The target is an HTH arsR-type domain-containing protein, with this sequence: MTTVANPDTGRALDHPAREQIRVEAVLQALADPIRLRIVREIADRGELPCGVLDLPVSKSTCTHHYRVLRESGVIHQRCVGTSRMNTLRKEDLDALFPGLMDGVLAAPRD

The starting design is a minibinder of 77 residues: SEAKELYVRAWNAANIVEDLLASKKKEEVTIDELEEYASAAREFYEAIKDSPEIEKEEKDEIIEKIEGLEKRIAALQ

A model of the two together, with the target as the first chain:
């Protein structure tokens, strides 16, 4: 069951409902440099297809990273044809953990 | 390149199959839908299996994944 209804387009994959998102799971998901880069790119672009970032890891490792982000509640993922589209669950995360994502996204990148 | 785009698409389609097979909403997933995504993954792989732009190890990894998913779908029938 999910409180994030599937939009009018694409099948939404399994996601925790807002009330099921735990802060420790979010923190653990963000405590990886590859996942943090993915999250920052999603925030910058608004939406990001899987596979477009040139990440220094294998595609199977990329798959794992996106799944961790989805299952923690940091990102929302939906299928559009054979593409997997990612957005940041910013409204949910701000409601549950005010200031957390703003702090993470504002952190120096260099 | 077109070959690298198709390689990414094969992974995306395969990952959709895997996620649907593991879905907590299993009553919403049909065998036809699983087969559609798995077929797409296989088509993308077949388009690049002879391309020199994709490394042998990369080809081996994706086809092994696709074959495993196809077996899981077949076991549902």
């Amino acid at each position: 069951m999910t409180t994030v209804a599937n939009p009018d387009t694409g099948r939404a994959l399994d996601h925790p409902a807002r009330e099921q998102i735990r802060v420790e799971a979010v923190l653990q998901a963000l405590a990886d440099p590859i996942r943090l880069r993915i999250v920052r790119e999603i925030a910058d672009r608004g939406e990001l297809p899987c596979g477009v970032l040139d990440l220094p890891v294998s595609k199977s490792t990329c798959t794992h990273h996106y799944r961790v982000l989805r299952e923690s509640g940091v990102i929302h993922q939906r299928c559009v044809g054979t593409s997997r589209m990612n957005t940041l669950r910013k409204e949910d995360l701000d409601a549950l953990f005010p200031g957390l994502m703003d702090g993470v996204l504002a952190a120096p990148r260099d | 390149s077109e070959a690298k785009e198709l390689y990414v698409r094969a992974w995306n389609a395969a990952n959709i199959v895997e996620d649907l097979l593991a879905s907590k909403k299993k009553e919403e997933v049909t065998i036809d839908e699983l087969e559609e995504y798995a077929s797409a993954a296989r088509e993308f792989y077949e388009a690049i299996k002879d391309s020199p732009e994709i490394e042998k190890e990369e080809k081996d990894e994706i086809i092994e994944k696709i074959e495993g998913l196809e077996k899981r779908i077949a076991a549902l029938q």

All structures and binding effects described here are computed predictions, not experimental measurements.

The binder meets the site mainly through its first helix. Its Tyr7, Val8, Trp11 and Asn12 lie against a patch formed by target Cys50, Gly51, Lys59 and Ser60, and its Ile16 rests on target Cys79, Thr82 and Arg84. Further along, the helix faces a positively charged region made by target Arg67, Arg70 and Arg84. The binder loop that follows reaches target Arg11 and Asp14.

Versus the starting design, the W11R variant is predicted to be a far weaker binder. Trp11, in the binder's first helix, lies against target Lys59 and Ser60, and with arginine there no reliable bound arrangement emerges. The mutation removes a broad aromatic surface and puts a positive charge near a lysine, and either could be responsible.

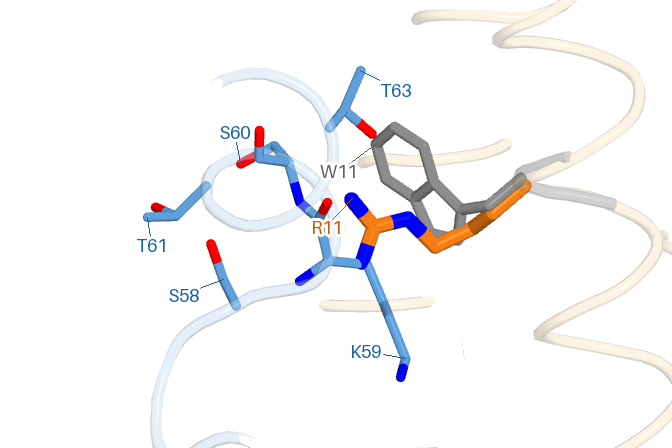
W11R is overlaid on the earlier pose, with the old side chain gray, the new one orange, and target residues including Lys59 and Ser60 blue. Each close-up shows one of several predicted models, with close polar atoms joined by dashes; the text follows the consensus of the predictions, so the two can differ.

With I16F, the binder's modelled affinity falls sharply. Ile16 sits in the first helix against target Cys79, Thr82 and Arg84, whereas the phenylalanine variant cannot be placed with confidence. Both side chains are hydrophobic, so shape is the likely problem: a rigid ring may not fit where a smaller, branched group does.

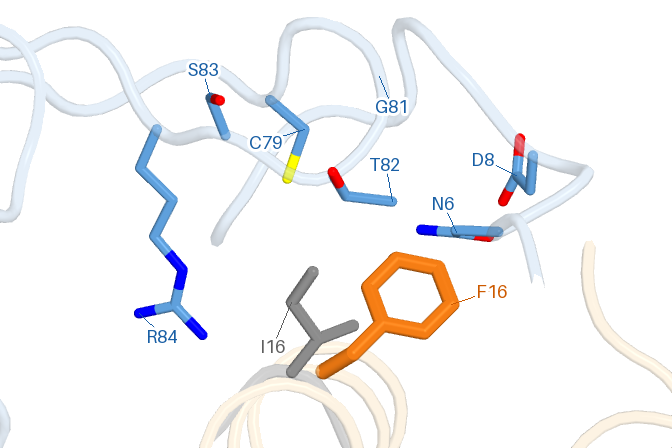
I16F is shown among target residues including Cys79, Thr82 and Arg84.

When K24N is assessed, the binder is predicted to perform much like the starting design, which is retained. Either residue at this loop position forms a hydrogen bond to target Asp14 through its own backbone. Such a bond needs no particular side chain, which probably explains the tolerance.

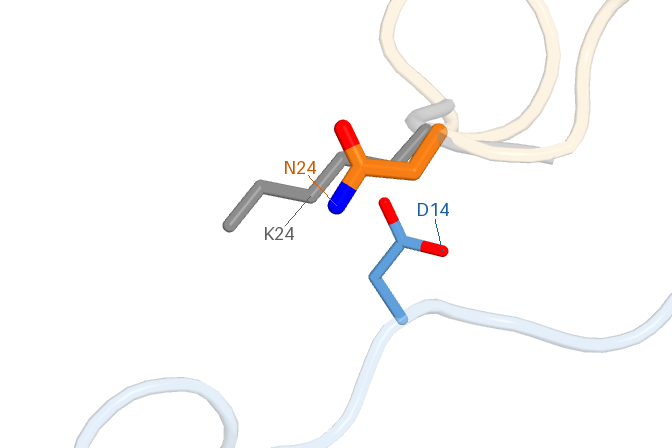
K24N is shown beside target Asp14.

Consider W11Y. Relative to the starting design, predicted affinity is lowered. Tryptophan's packing against target Lys59 and Ser60 gives way to an uncertain placement of the binder. Tyrosine costs less than arginine did, suggesting that an uncharged aromatic side chain helps, but that a single ring cannot replace tryptophan's larger surface.

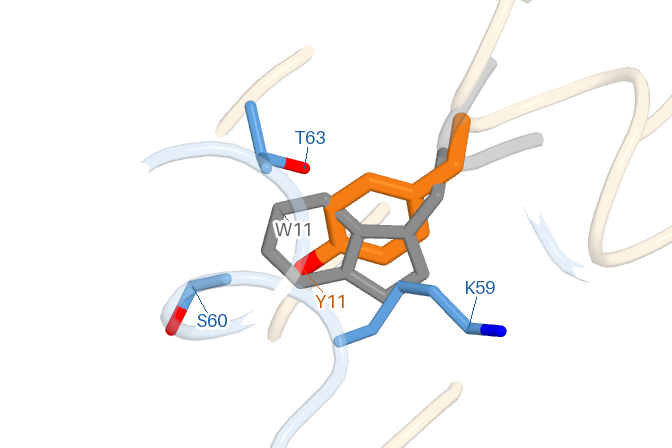
W11Y is shown with target Lys59, Ser60 and Thr63.

Against the starting design, the N15D variant is expected to be a far stronger binder, and it becomes the best design so far. Asn15, in the first helix, hydrogen-bonds to target Thr63 and lies against Thr63 and Arg84. Aspartate keeps these contacts and adds a salt bridge to Arg84. It has nearly the same shape as asparagine, so the gain plausibly comes from bringing negative charge to an arginine-rich surface without disturbing the fit.

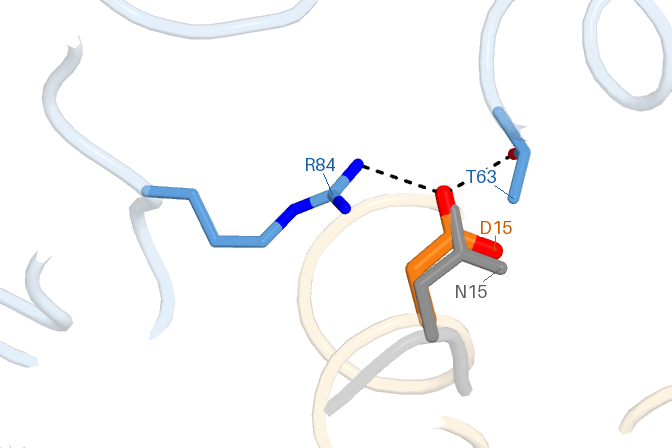
N15D is shown with target Thr63 and Arg84.

The binder is next modified by A22G, and its computed affinity holds about steady, so alanine stays. Ala22, at the end of the first helix, has no lasting contact with the target, and glycine only grazes target Asp14. Little changes at the interface.

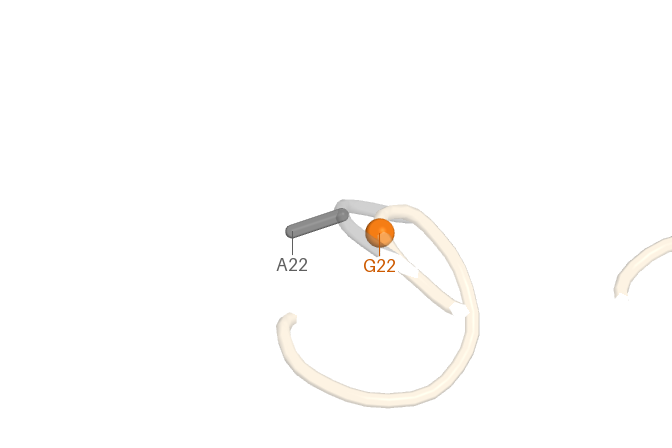
A22G is shown, with no target residue near enough to draw.

With E18N, the binder is predicted to fall far short of the best design so far. Glu18, in the first helix, lies against target Arg67 and forms a salt bridge with it, while the shorter, neutral asparagine keeps no contact. Binder Asp19 also loses its bridge to Arg67. Glutamate's charge and reach may therefore hold that arginine where both acids can use it.

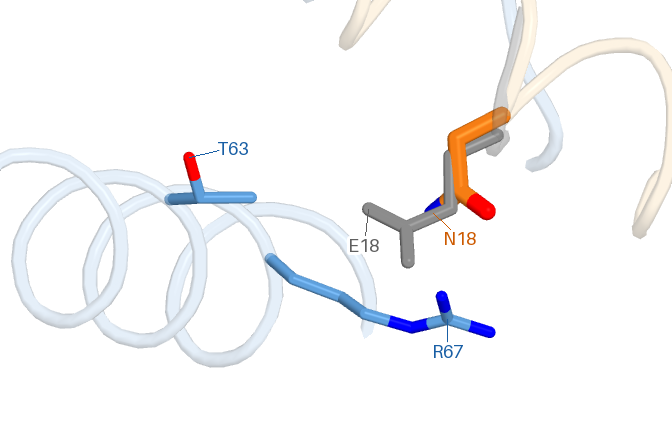
E18N is shown with target Thr63 and Arg67.

Consider K26R, E27P, T30S and E55K together. Predicted affinity is raised over the best design so far, and all four are carried forward. They lie in binder loops, and none contacts the target consistently before or after. Elsewhere, binder Leu20 gains packing against target Thr9, and binder Lys25 now touches target Ala12 and hydrogen-bonds to the backbone of target Arg11. Binder Glu33 loses its salt bridge to that arginine. A change in loop shape could explain this, but no single mutation can be given the credit.

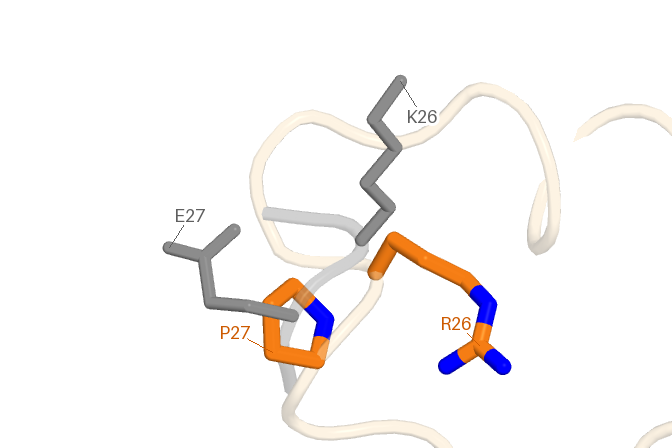
K26R and E27P are shown, with no target residue within drawing range.

Versus the best design so far, the E46D variant is predicted to be about as good a binder, and it is not kept. Neither acid engages the target from this position in the second helix, so shortening the side chain while preserving its charge appears to matter little.

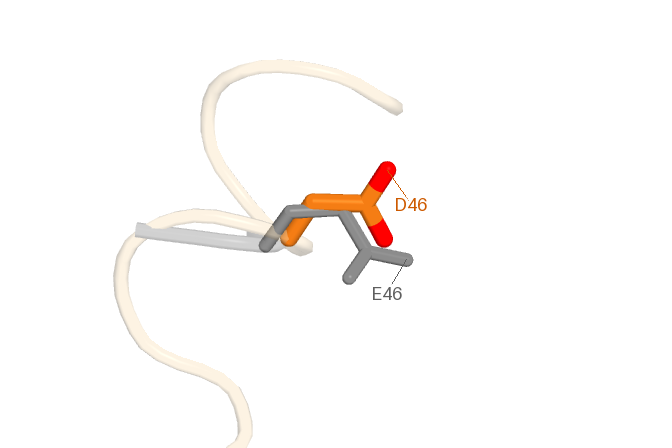
E46D is shown, with no target residue close enough to appear.

Under E35Q, modelled affinity stays roughly level, and the best design so far is unchanged. This second-helix position has no persistent target contact as glutamate or glutamine. Compare E18N: the cost of removing a charge seems to depend on whether it has a partner.

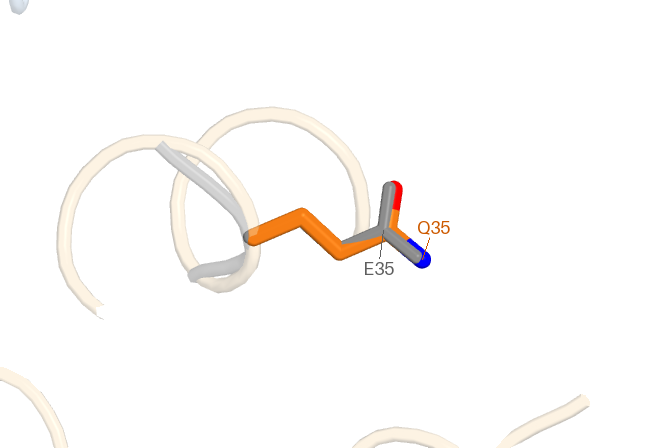
E35Q is shown, with the target too distant to draw.

When D19I is assessed, the binder is predicted to do far worse than the best design so far. Asp19, in the first helix, forms salt bridges with target Arg67, Arg70 and Arg84, and the isoleucine variant finds no dependable position on the target. A hydrocarbon side chain cannot pair with these charges, which probably undermines the whole region.

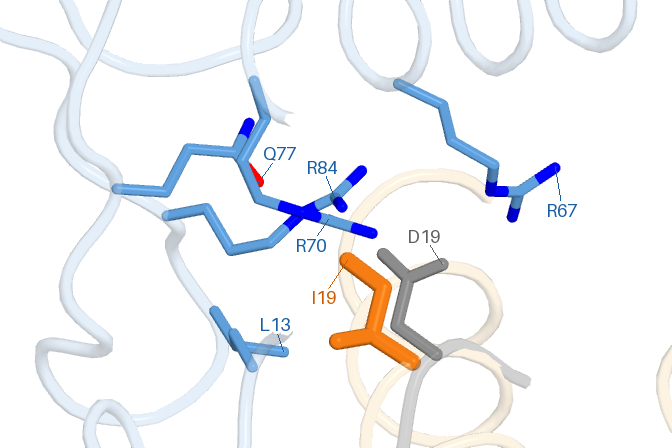
D19I is overlaid on the earlier pose near target Arg67, Arg70 and Arg84.

Consider A22G again, now in the design carrying the loop mutations. Predicted affinity is raised, and this variant becomes the best design so far. Alanine and glycine both merely brush target Asp14, so the differences lie elsewhere. Binder Ile16 gains packing against target Ser83, binder Asp19 against target Arg70, and the backbone of binder Glu28 hydrogen-bonds to target Arg11. Binder Asp15 loses its packing and salt bridge with target Arg84, so that particular pairing seems dispensable. Glycine permits backbone angles that alanine disfavors, which may suit the altered loop next to it. Notice that the same mutation can fare differently once its neighbors change.

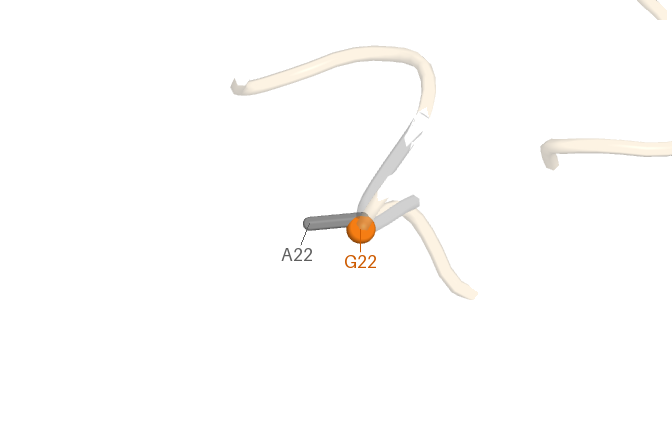
A22G is shown in close-up, with no target residue near enough to include.

Compared with the best design so far, the E36G variant is expected to be the weaker binder. Glu36, in the second helix, rests against target Val4 and Ala5 and hydrogen-bonds to the Ala5 backbone, and glycine does none of this. Binder Ile16, Asp19 and Leu20 also lose some packing, although Asp15 regains its contacts with target Arg84. The likely cost is a looser hold on the target's N-terminal stretch, perhaps compounded by glycine's tendency to destabilize a helix from within.

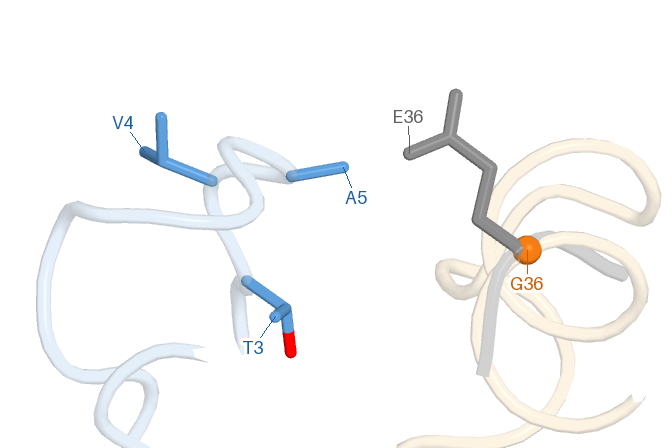
E36G is shown with target Thr3, Val4 and Ala5.

The mutation D19A makes computed affinity fall steeply. Aspartate bridges target Arg67, Arg70 and Arg84 and lies against Arg70, while alanine leaves the complex poorly defined. Since small alanine and bulky isoleucine both fare so badly, the missing carboxylate is a better explanation than crowding.

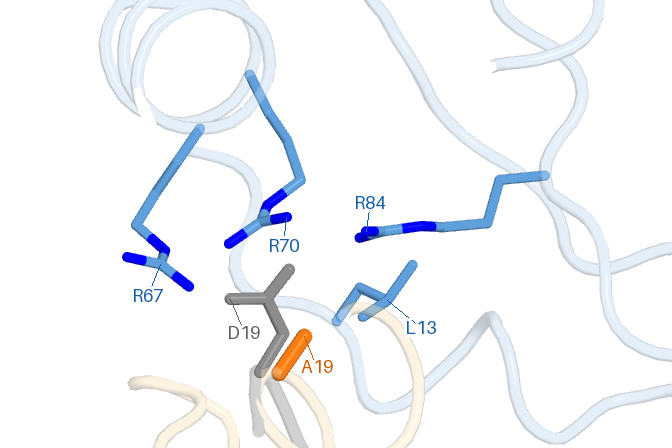
D19A is overlaid on the earlier pose with target Leu13, Arg67, Arg70 and Arg84.

With A13V, E18D, S23N and E33A combined, the binder is predicted to underperform the best design so far by a wide margin. Beforehand, in the first helix, Ala13 just reaches target Thr82 and Glu18 forms a salt bridge with target Arg67. Ser23 in the binder loop hydrogen-bonds to target Asp14 and the Ala12 backbone, and Glu33 in the second helix to target Asn6 and Thr9. The variant has no trustworthy bound structure. Several polar contacts are put at risk at once, so the loss cannot be assigned to one mutation.

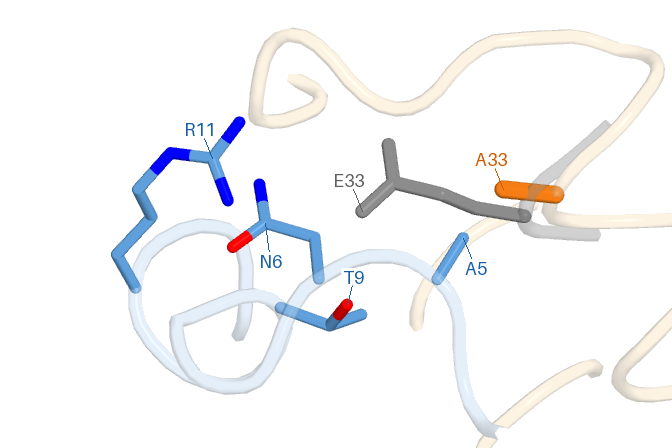
E33A is overlaid on the earlier pose with target Ala5, Asn6, Thr9 and Arg11.

Consider K25Q. Relative to the best design so far, predicted affinity is lowered. Lys25, in the binder loop, hydrogen-bonds to the backbone of target Arg11 and lies against target Ala12. Glutamine bonds instead to the target's Ala12 backbone and Asp14. Binder Leu20 loses its packing against target Thr9 and Ala12, binder Asp19 shifts its packing from target Arg70 to Leu13, and binder Asp15 pairs with target Arg84 again. The new contacts apparently do not repay those given up.

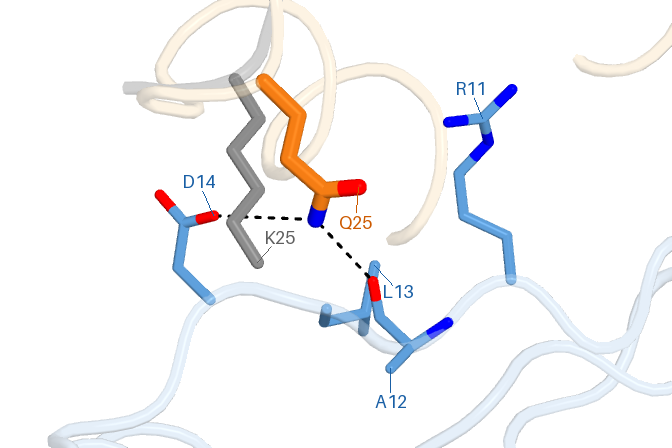
K25Q is shown with target Arg11, Ala12, Leu13 and Asp14.

The best design overall carries N15D, A22G, K26R, E27P, T30S and E55K. Its interface is modelled with confidence, and it is predicted to bind far better than the start. Its sequence is: SEAKELYVRAWNAADIVEDLLGSKKRPEVSIDELEEYASAAREFYEAIKDSPEIKKEEKDEIIEKIEGLEKRIAALQ

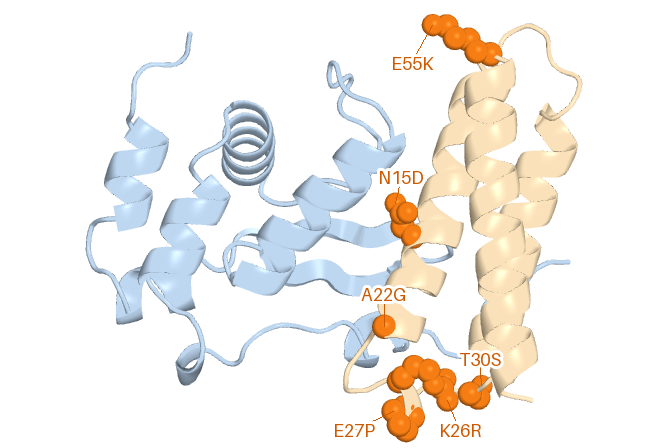
The final complex is shown with the target pale blue, the binder pale orange, and side chains that differ from the start as orange spheres.

Against this target, the predictions favor a first helix that combines well-fitted packing with negative charge. Binder position 11 does best with a large aromatic side chain, tryptophan, against target Lys59 and Ser60, and position 16 with branched isoleucine against target Cys79 and Thr82 through Arg84. Binder Asp15, Glu18 and Asp19 supply acids to the region around target Thr63, Arg67, Arg70 and Arg84. Binder Leu20, Lys25, Glu33 and Glu36 extend the interface onto the target's N-terminal stretch, with single mutations supporting lysine at 25 and glutamate at 36. Glycine at 22 is favored only once the loop mutations are present.

The predictions disfavor arginine or a smaller ring at binder position 11, a bulky ring at 16, loss of the acid at 18 or 19, glutamine at 25 and glycine at 36. They tolerate the substitutions tried at 24, 35 and 46, where the contact runs mainly through the backbone or is absent.